# Single substitutions in an antibody Fv directed at L-dopachrome isomerase

Target, L-dopachrome isomerase from Salinivirgaceae (possibly one domain of it): MPYFKISMNKLLSGEQKHRALKSMHQLVVEALKKPDRFVMTSIADSQAMHFGLSDDPVAFVEFKSIGLPDTKALSAAICDLIMKEFDIEPDRVYIEFVDEPRNMFGHNRTTFEK

Starting antibody Fv: VH: QVQLVQSGAEVKKPGSSVKVSCKASGGTSSSNLVSWVRQAPGQGLEWMGWIVTIIDDTNYAQKFQGRVIITADESSNTAYMELNSLKSEDTAVYYCAKPIRIRVLLGGRSKSIPILIWGQGTMVTVSS VL: DIVLTQTPLSLPVSLGDQASISCRSSQSLLLSSGSTYLHWYLQKPGQSPKLLIYKVSNRLSGVPDRFSGSGSGTDFTLKISRVEAEDLGVYFCSQRDVSYRYTFGAGTKLELK

The predicted pose of the binder on its target:
């Protein structure tokens, strides 16, 4: 049920994306303790983006989950990952955190509502 | 464009505390991070910690944990570094520094990179 | 914590000499992005450090082309092809990690014989 997406204006190689998707997956599993089979990660590179009227390297992050603790710590960990993997500085990263109720998260023709 | 102006030199006795100020002026900074670095006479540079001034989030070097307090007053664009239980070994020039973005040419391409700008330094002398 | 070891600590030269300063890191500074935040500063007496070289090999605007930086991983070098009087002072390498924590080398004093 976690969904972690990074959109950016940089162009990445296929190898960079593959490595980064693995790092993103690991971050989610360690932070949220969710089973591997429910973790979804995504990268959208080469996007037309401005921040503060600048086209310098920038990223927007969507981080959605059923249960979402300690977003301050997650924000720091996500920024560290982005700096390490993409050389995009934390002051040019926005993160949208969404803590979803079970009935608002669909999967396999149904929701996670009991 | 952005300038960091620090408070004046201080002479302190062992066991006392010092609080150094660092005011940012001369433009809009893209970073709210302020680092503190010190240099004892004839010695190298030693990073002490930083603050993210908007949210008062701090990070201290292990050596200074428990003795240093870094704070900020965002209404006046001023950061502070307080060092407690001073010893003669704390005699040093104390710098504030903050990353700012500058445009550089790299292989014919214009890029914006963060570099540190430094305050003028504040001499703190600890003696009997 | 990352340790930067500079050699030599003192480098006596004559004007016009080539100078070479080494900085060695206790662990690789190479990030997955391919970036390395290894910088070189010059500090003159009574002054703040002045940035010369950023990210291993990139000279700031206004820095003479007689300064060059090189290296990768753990081993880095600053070279001055022909030392001038204005180049005298103490040279520091520095590194920054992804969390903006800094470490500095102990410095190399470039001085006249």
């Amino acid at each position: 049920m976690p969904y972690f997406k990074i959109s950016m204006n940089k162009l990445l190689s296929g190898e960079q994306k593959h490595r980064a998707l693995k790092s993103m997956h690991q971050l989610v599993v360690e932070a949220l303790k969710k089973p591997d089979r429910f973790v979804m990660t995504s990268i959208a590179d080469s996007q037309a983006m401005h921040f503060g009227l600048s086209d310098d390297p920038v990223a927007f992050v969507e981080f959605k989950s059923i249960g979402l603790p300690d977003t301050k710590a997650l924000s720091a960990a996500i920024c560290d990952l982005i700096m390490k993997e993409f050389d995009i500085e934390p002051d040019r990263v926005y993160i949208e955190f969404v803590d979803e109720p079970r009935n608002m998260f669909g999967h396999n023709r149904t929701t996670f509502e009991k | 464009q952005v300038q960091l102006v620090q408070s004046g030199a201080e002479v302190k006795k062992p066991g006392s505390s010092v609080k150094v100020s660092c005011k940012a002026s001369g433009g809009t900074s893209s970073s709210n991070l302020v680092s503190w670095v010190r240099q004892a006479p004839g010695q190298g540079l030693e990073w002490m910690g930083w603050i993210v001034t908007i949210i008062d989030d701090t990070n201290y070097a292990q050596k200074f944990q428990g003795r240093v307090i870094i704070t900020a007053d965002e209404s006046s664009n001023t950061a502070y570094m307080e060092l407690n239980s001073l010893k003669s070994e704390d005699t040093a020039v104390y710098y504030c520094a903050k990353p700012i973005r500058i445009r550089v040419l790299l292989g014919g391409r214009s890029k914006s990179i963060p570099i540190l700008i430094w305050g003028q330094g504040t001499m703190v002398t600890v003696s009997s | 914590d990352i340790v930067l070891t500079q050699t030599p600590l003192s480098l006596p030269v004559s004007l016009g000499d080539q100078a070479s300063i080494s900085c060695r890191s206790s662990q690789s500074l190479l990030l997955s992005s391919g970036s390395t935040y290894l910088h070189w500063y010059l500090q003159k007496p009574g002054q703040s450090p002045k940035l010369l070289i950023y990210k291993v090999s990139n000279r700031l605007s206004g820095v003479p082309d007689r300064f060059s930086g090189s290296g990768s991983g753990t081993d880095f070098t600053l070279k001055i092809s022909r030392v001038e009087a204005e180049d005298l002072g103490v040279y520091f390498c520095s590194q920054r990690d992804v969390s903006y924590r800094y470490t500095f080398g102990a410095g190399t004093k470039l001085e006249l014989k």

The site on the target comprises Gln16, Arg19, Lys72, Asp80, Met83, Lys84, Glu85 and Phe86 in helices, and Asp56, Asp87, Glu89, Asp91 and Arg92 in loops. Numbering runs sequentially along each chain and follows no antibody scheme. All structures and outcomes here are computed, and none is confirmed by experiment. Each mutant is made from the running best, initially the starting Fv, and compared with it.

## Lysine in place of light-chain Arg96

This CDR-L3 substitution is expected to weaken binding. It keeps the positive charge, but neither the starting Fv nor the mutant can be placed reliably on the target, so no contacts are available to explain the difference. Arg96 stays.

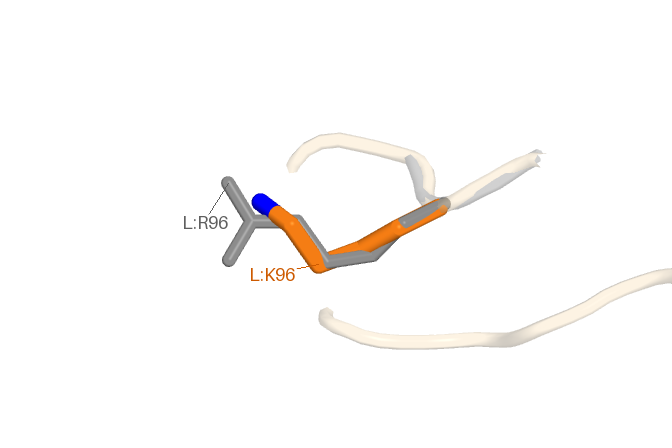
Lysine (orange, for new side chains) in place of light-chain Arg96 (gray, for old ones), with the earlier binder laid onto the mutant's pose and no target residue (blue in other close-ups) near enough to draw. Dashes in these pictures mark polar contacts in a single prediction; the text goes by what most predictions agree on, which may be fewer bonds.

## Tyrosine in place of light-chain Leu31

The predicted affinity of this CDR-L1 mutant comes out ahead of the running best. With leucine, the Fv has no dependable placement, whereas the mutant docks with Tyr31 lying against the target's Lys84. A flat aromatic ring is a plausible partner for the long hydrocarbon stem of a lysine. The mutant becomes the running best.

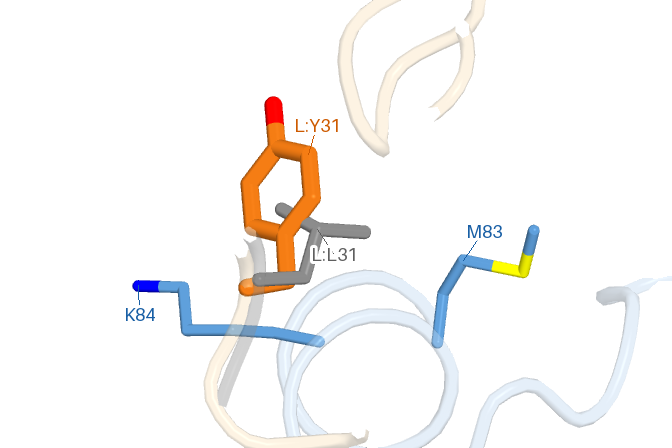
Tyrosine in place of light-chain Leu31, with the target's Met83 and Lys84.

## Threonine in place of heavy-chain Asp57

This CDR-H2 substitution likely leaves complex formation unaffected. Asp57 rests against the target's Lys72 and forms a salt bridge with it, while the neutral threonine makes no lasting contact. The bridge appears to contribute little, perhaps because exposed charges are nearly as well served by water. Asp57 is retained.

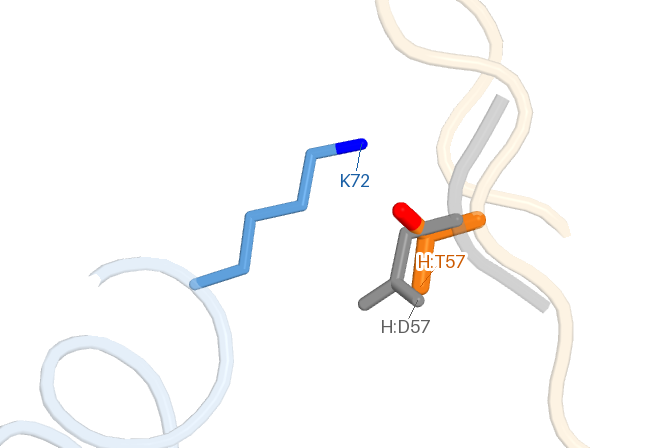
Threonine in place of heavy-chain Asp57, with the target's Lys72.

## Arginine in place of light-chain Ser99

With this CDR-L3 substitution, the binder is predicted to perform like the running best. Ser99 hydrogen-bonds to the target's Asp80, and arginine instead lies against that residue and forms a salt bridge. The charges are complementary, yet the exchange brings no evident benefit, and the substitution is not adopted.

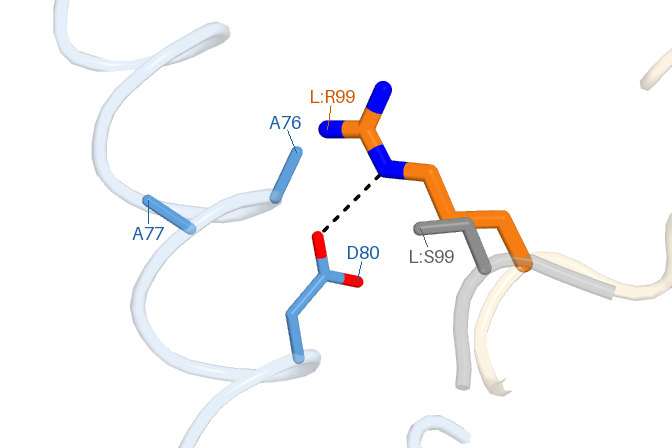
Arginine in place of light-chain Ser99, with the target's Ala76, Ala77 and Asp80.

## Lysine in place of light-chain Ser99

Lysine here is expected to improve binding. It too replaces the serine's hydrogen bond with close contact and a salt bridge to the target's Asp80, while light-chain Ser32 stops resting against the target's Arg19. Because arginine makes the same kinds of contact with Asp80, charge alone cannot account for the gain. The slimmer lysine may fit more easily, though the contacts do not establish this. Light-chain Lys99 is carried forward.

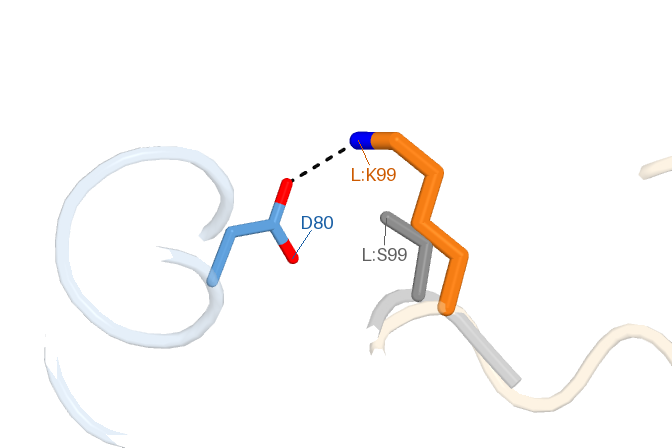
Lysine in place of light-chain Ser99, with the target's Asp80.

## Leucine in place of light-chain Tyr31

The computed affinity of this reversion falls behind the running best. Leucine still meets the target's Lys84, and light-chain Ser32 now does too, while heavy-chain Arg101 reaches the target's Glu89. However, light-chain Tyr37 no longer sits against the target's Asp87. The tyrosine ring may cover Lys84 better than a branched side chain does, and it is kept.

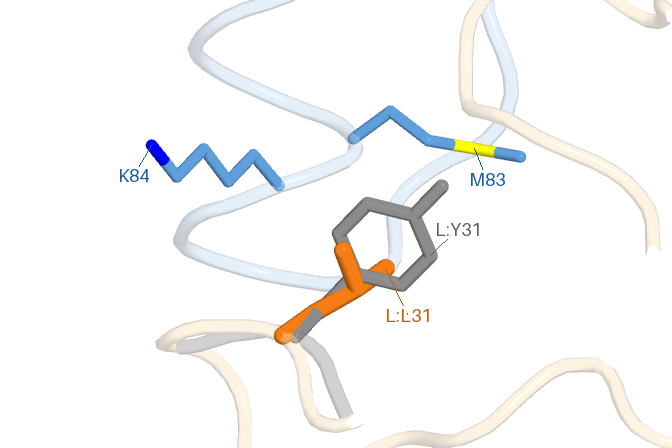
Leucine in place of light-chain Tyr31, with the target's Met83 and Lys84.

## Glycine in place of light-chain Arg96

This substitution likely disfavors complex formation, and by a large margin. In the running best, Arg96 forms a salt bridge with the target's Glu89, but the glycine mutant has no reliable docking position. Glycine removes the side chain and may also loosen CDR-L3. Since lysine also fares worse in the starting Fv, arginine's reach and broad hydrogen-bonding tip may matter along with its charge. Arg96 remains.

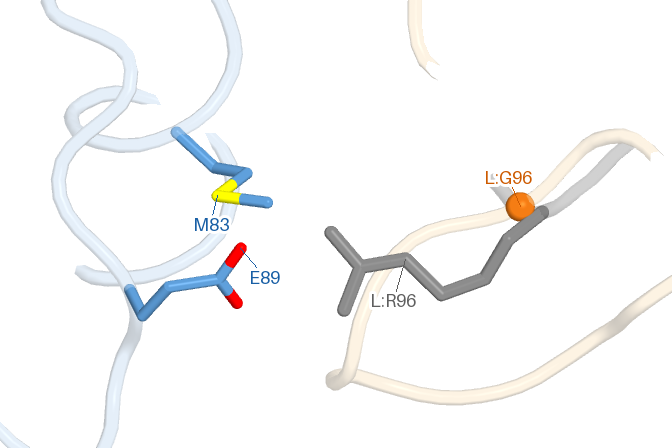
Glycine in place of light-chain Arg96, with the mutant laid onto the earlier design's pose beside the target's Met83 and Glu89.

## Arginine in place of light-chain Lys55

In the model, this CDR-L2 mutant performs on a par with the running best. Both side chains form a salt bridge with the target's Asp87, which suggests that either long, positive residue serves here. Lys55 is left in place.

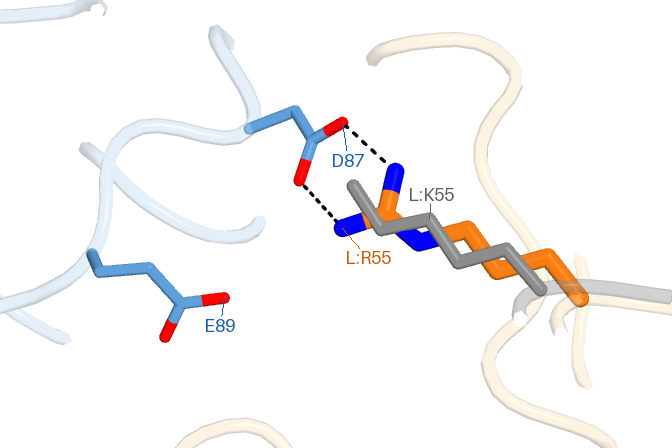
Arginine in place of light-chain Lys55, with the target's Asp87 and Glu89.

## Asparagine in place of light-chain Ser33

This CDR-L1 substitution is expected to weaken binding sharply. Ser33 makes a backbone-to-backbone hydrogen bond with the target's Lys84 and nestles against Glu85, Phe86 and Asp87, where the helix gives way to a loop. The mutant cannot be positioned with confidence. So close an approach may leave little room for a larger side chain, and serine is retained.

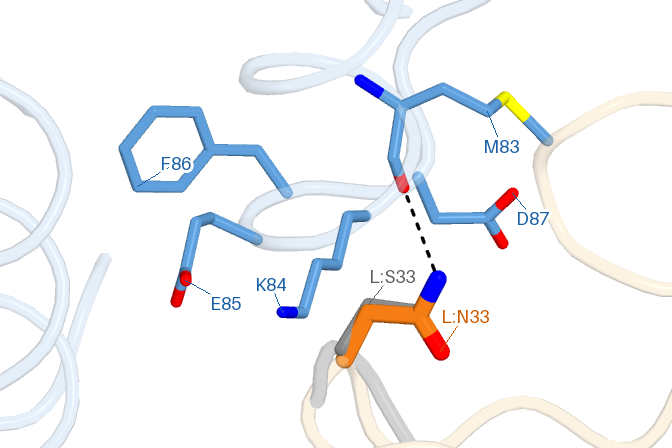
Asparagine in place of light-chain Ser33, with the target's Met83, Lys84, Glu85, Phe86 and Asp87.

## Asparagine in place of light-chain Tyr31

The predicted affinity of this mutant trails the running best. Tyrosine lies along the target's Lys84, but the short, polar asparagine only grazes it. Heavy-chain Arg101 gains contact with the target's Glu89, apparently without making up the loss. As with leucine, the result suggests that the broad ring is useful, and Tyr31 stays.

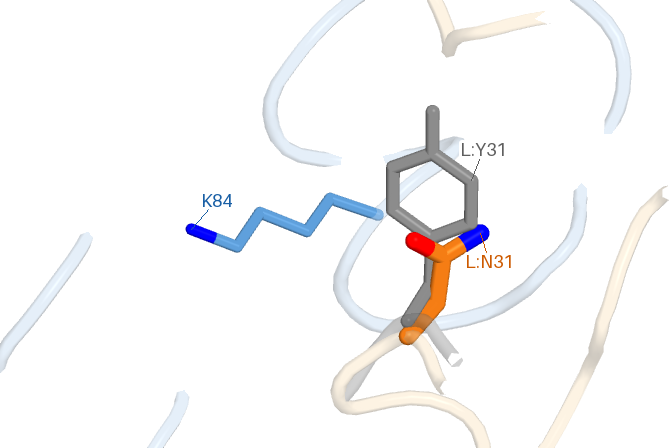
Asparagine in place of light-chain Tyr31, with the target's Lys84.

## Lysine in place of heavy-chain Pro99

This CDR-H3 substitution likely favors complex formation, and strongly so. Proline has no persistent contact with the target, whereas lysine forms salt bridges with its Glu89 and Asp91. Heavy-chain Ser112 also gains a hydrogen bond to the target's Asp56, and light-chain Tyr100 shifts from the target's Pro90 to Glu89. A positive charge between neighboring carboxylates plausibly drives the gain, although removing proline may also let the loop adjust. The mutant becomes the running best.

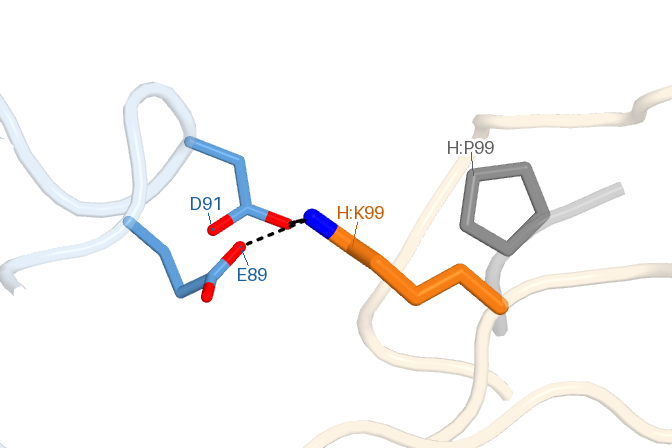
Lysine in place of heavy-chain Pro99, with the target's Glu89 and Asp91.

## Asparagine in place of light-chain Ser33, with heavy-chain Lys99 present

In this background, the mutant is predicted to underperform the running best. It now docks, and asparagine keeps the serine's contacts while adding hydrogen bonds to the backbone of the target's Met83 and Lys84. Its neighbors lose out: light-chain Ser32 gives up its backbone hydrogen bond with Lys84, and light-chain Ser35 its hydrogen bond to the target's Asp87. The larger residue seems to unsettle the surrounding loop, so Ser33 is kept.

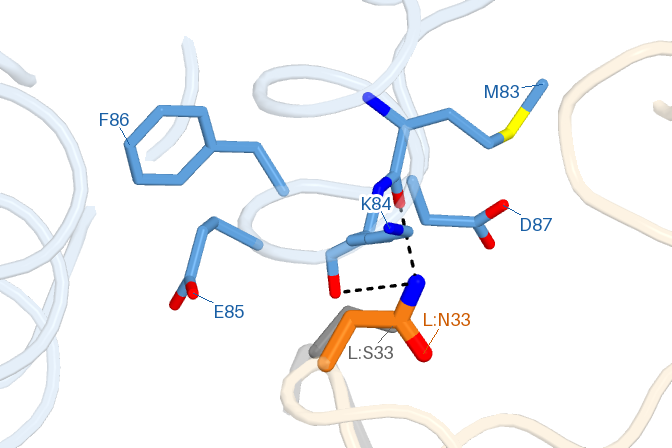
Asparagine in place of light-chain Ser33 in the heavy-chain Lys99 background, with the target's Met83, Lys84, Glu85, Phe86 and Asp87.

## Leucine in place of light-chain Tyr31, with heavy-chain Lys99 present

The reversion is again expected to weaken binding. Leucine maintains contact with the target's Lys84, light-chain Ser32 joins it there, and light-chain Tyr100 gains contact with the target's Met83. These contacts do not explain the decline, but the preference for tyrosine holds across backgrounds, and Tyr31 remains.

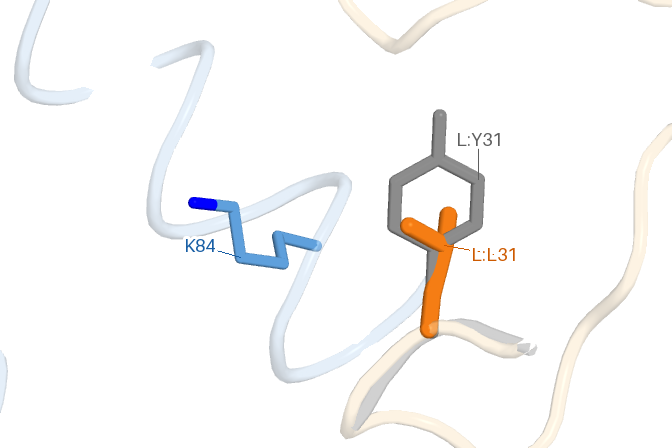
Leucine in place of light-chain Tyr31 in the heavy-chain Lys99 background, with the target's Lys84.

## Threonine in place of light-chain Ser35

The modelled affinity of this CDR-L1 mutant comes out even with the running best. Threonine stays against the target's Asp87 but lacks the serine's hydrogen bond, and light-chain Ser33 loses contact with the same aspartate. Other binder residues also engage Asp87, which may cushion these losses. The substitution is not carried forward.

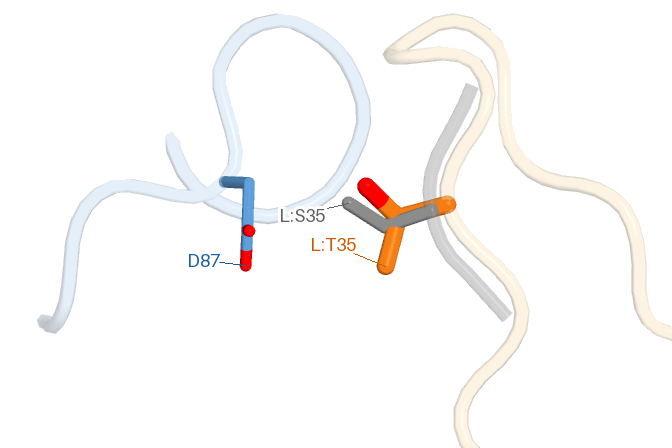
Threonine in place of light-chain Ser35, with the target's Asp87.

## Asparagine in place of heavy-chain Ile55

This CDR-H2 substitution likely makes no difference to complex formation. Isoleucine has no consistent contact with the target, and asparagine merely brushes its Lys72. Heavy-chain Asp57 regains a salt bridge with Lys72, absent from the current running best, which again suggests that this bridge counts for little. Ile55 stays.

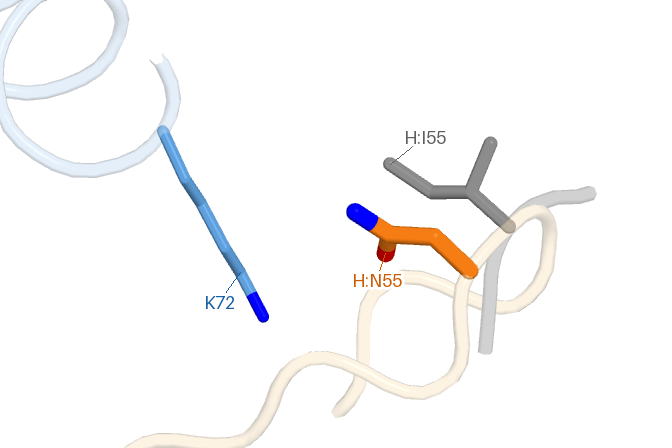
Asparagine in place of heavy-chain Ile55, with the target's Lys72.

## The resulting design

The best design overall carries tyrosine in place of light-chain Leu31, lysine in place of light-chain Ser99 and lysine in place of heavy-chain Pro99. It is predicted to bind far better than the starting Fv, with moderate confidence in the modelled interface.

Final sequence: VH: QVQLVQSGAEVKKPGSSVKVSCKASGGTSSSNLVSWVRQAPGQGLEWMGWIVTIIDDTNYAQKFQGRVIITADESSNTAYMELNSLKSEDTAVYYCAKKIRIRVLLGGRSKSIPILIWGQGTMVTVSS VL: DIVLTQTPLSLPVSLGDQASISCRSSQSLLYSSGSTYLHWYLQKPGQSPKLLIYKVSNRLSGVPDRFSGSGSGTDFTLKISRVEAEDLGVYFCSQRDVKYRYTFGAGTKLELK

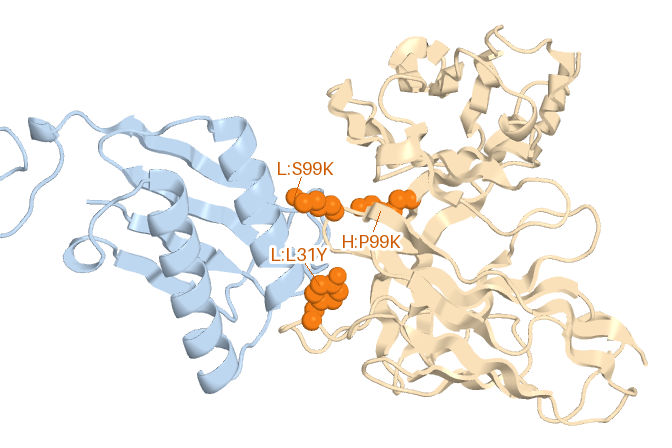
The whole final complex, with the target in pale blue, the binder in pale orange and the side chains that differ from the start as orange spheres.

## What the target wants from a binder

The predictions favor positive side chains facing the target's acidic residues. Heavy-chain Lys99 pairs with Glu89 and Asp91, light-chain Arg96 with Glu89, and light-chain Lys99 with Asp80. Identity matters as well as charge: arginine is preferred at light-chain position 96 and lysine at light-chain position 99, while either suits position 55 of that chain, opposite Asp87.

Around the end of the target's helix, the predictions favor tyrosine at light-chain position 31 against Lys84 and a small serine at position 33, where the backbones meet. Light-chain Tyr37, Val98 and Tyr100 and heavy-chain Arg101 also line the modelled interface, but their contributions are untested.

The substitutions to avoid are lysine or glycine at light-chain position 96, leucine or asparagine at 31, and asparagine at 33, where new hydrogen bonds come at the expense of neighboring ones. Contacts between CDR-H2 and the target's Lys72 appear to offer little predicted return.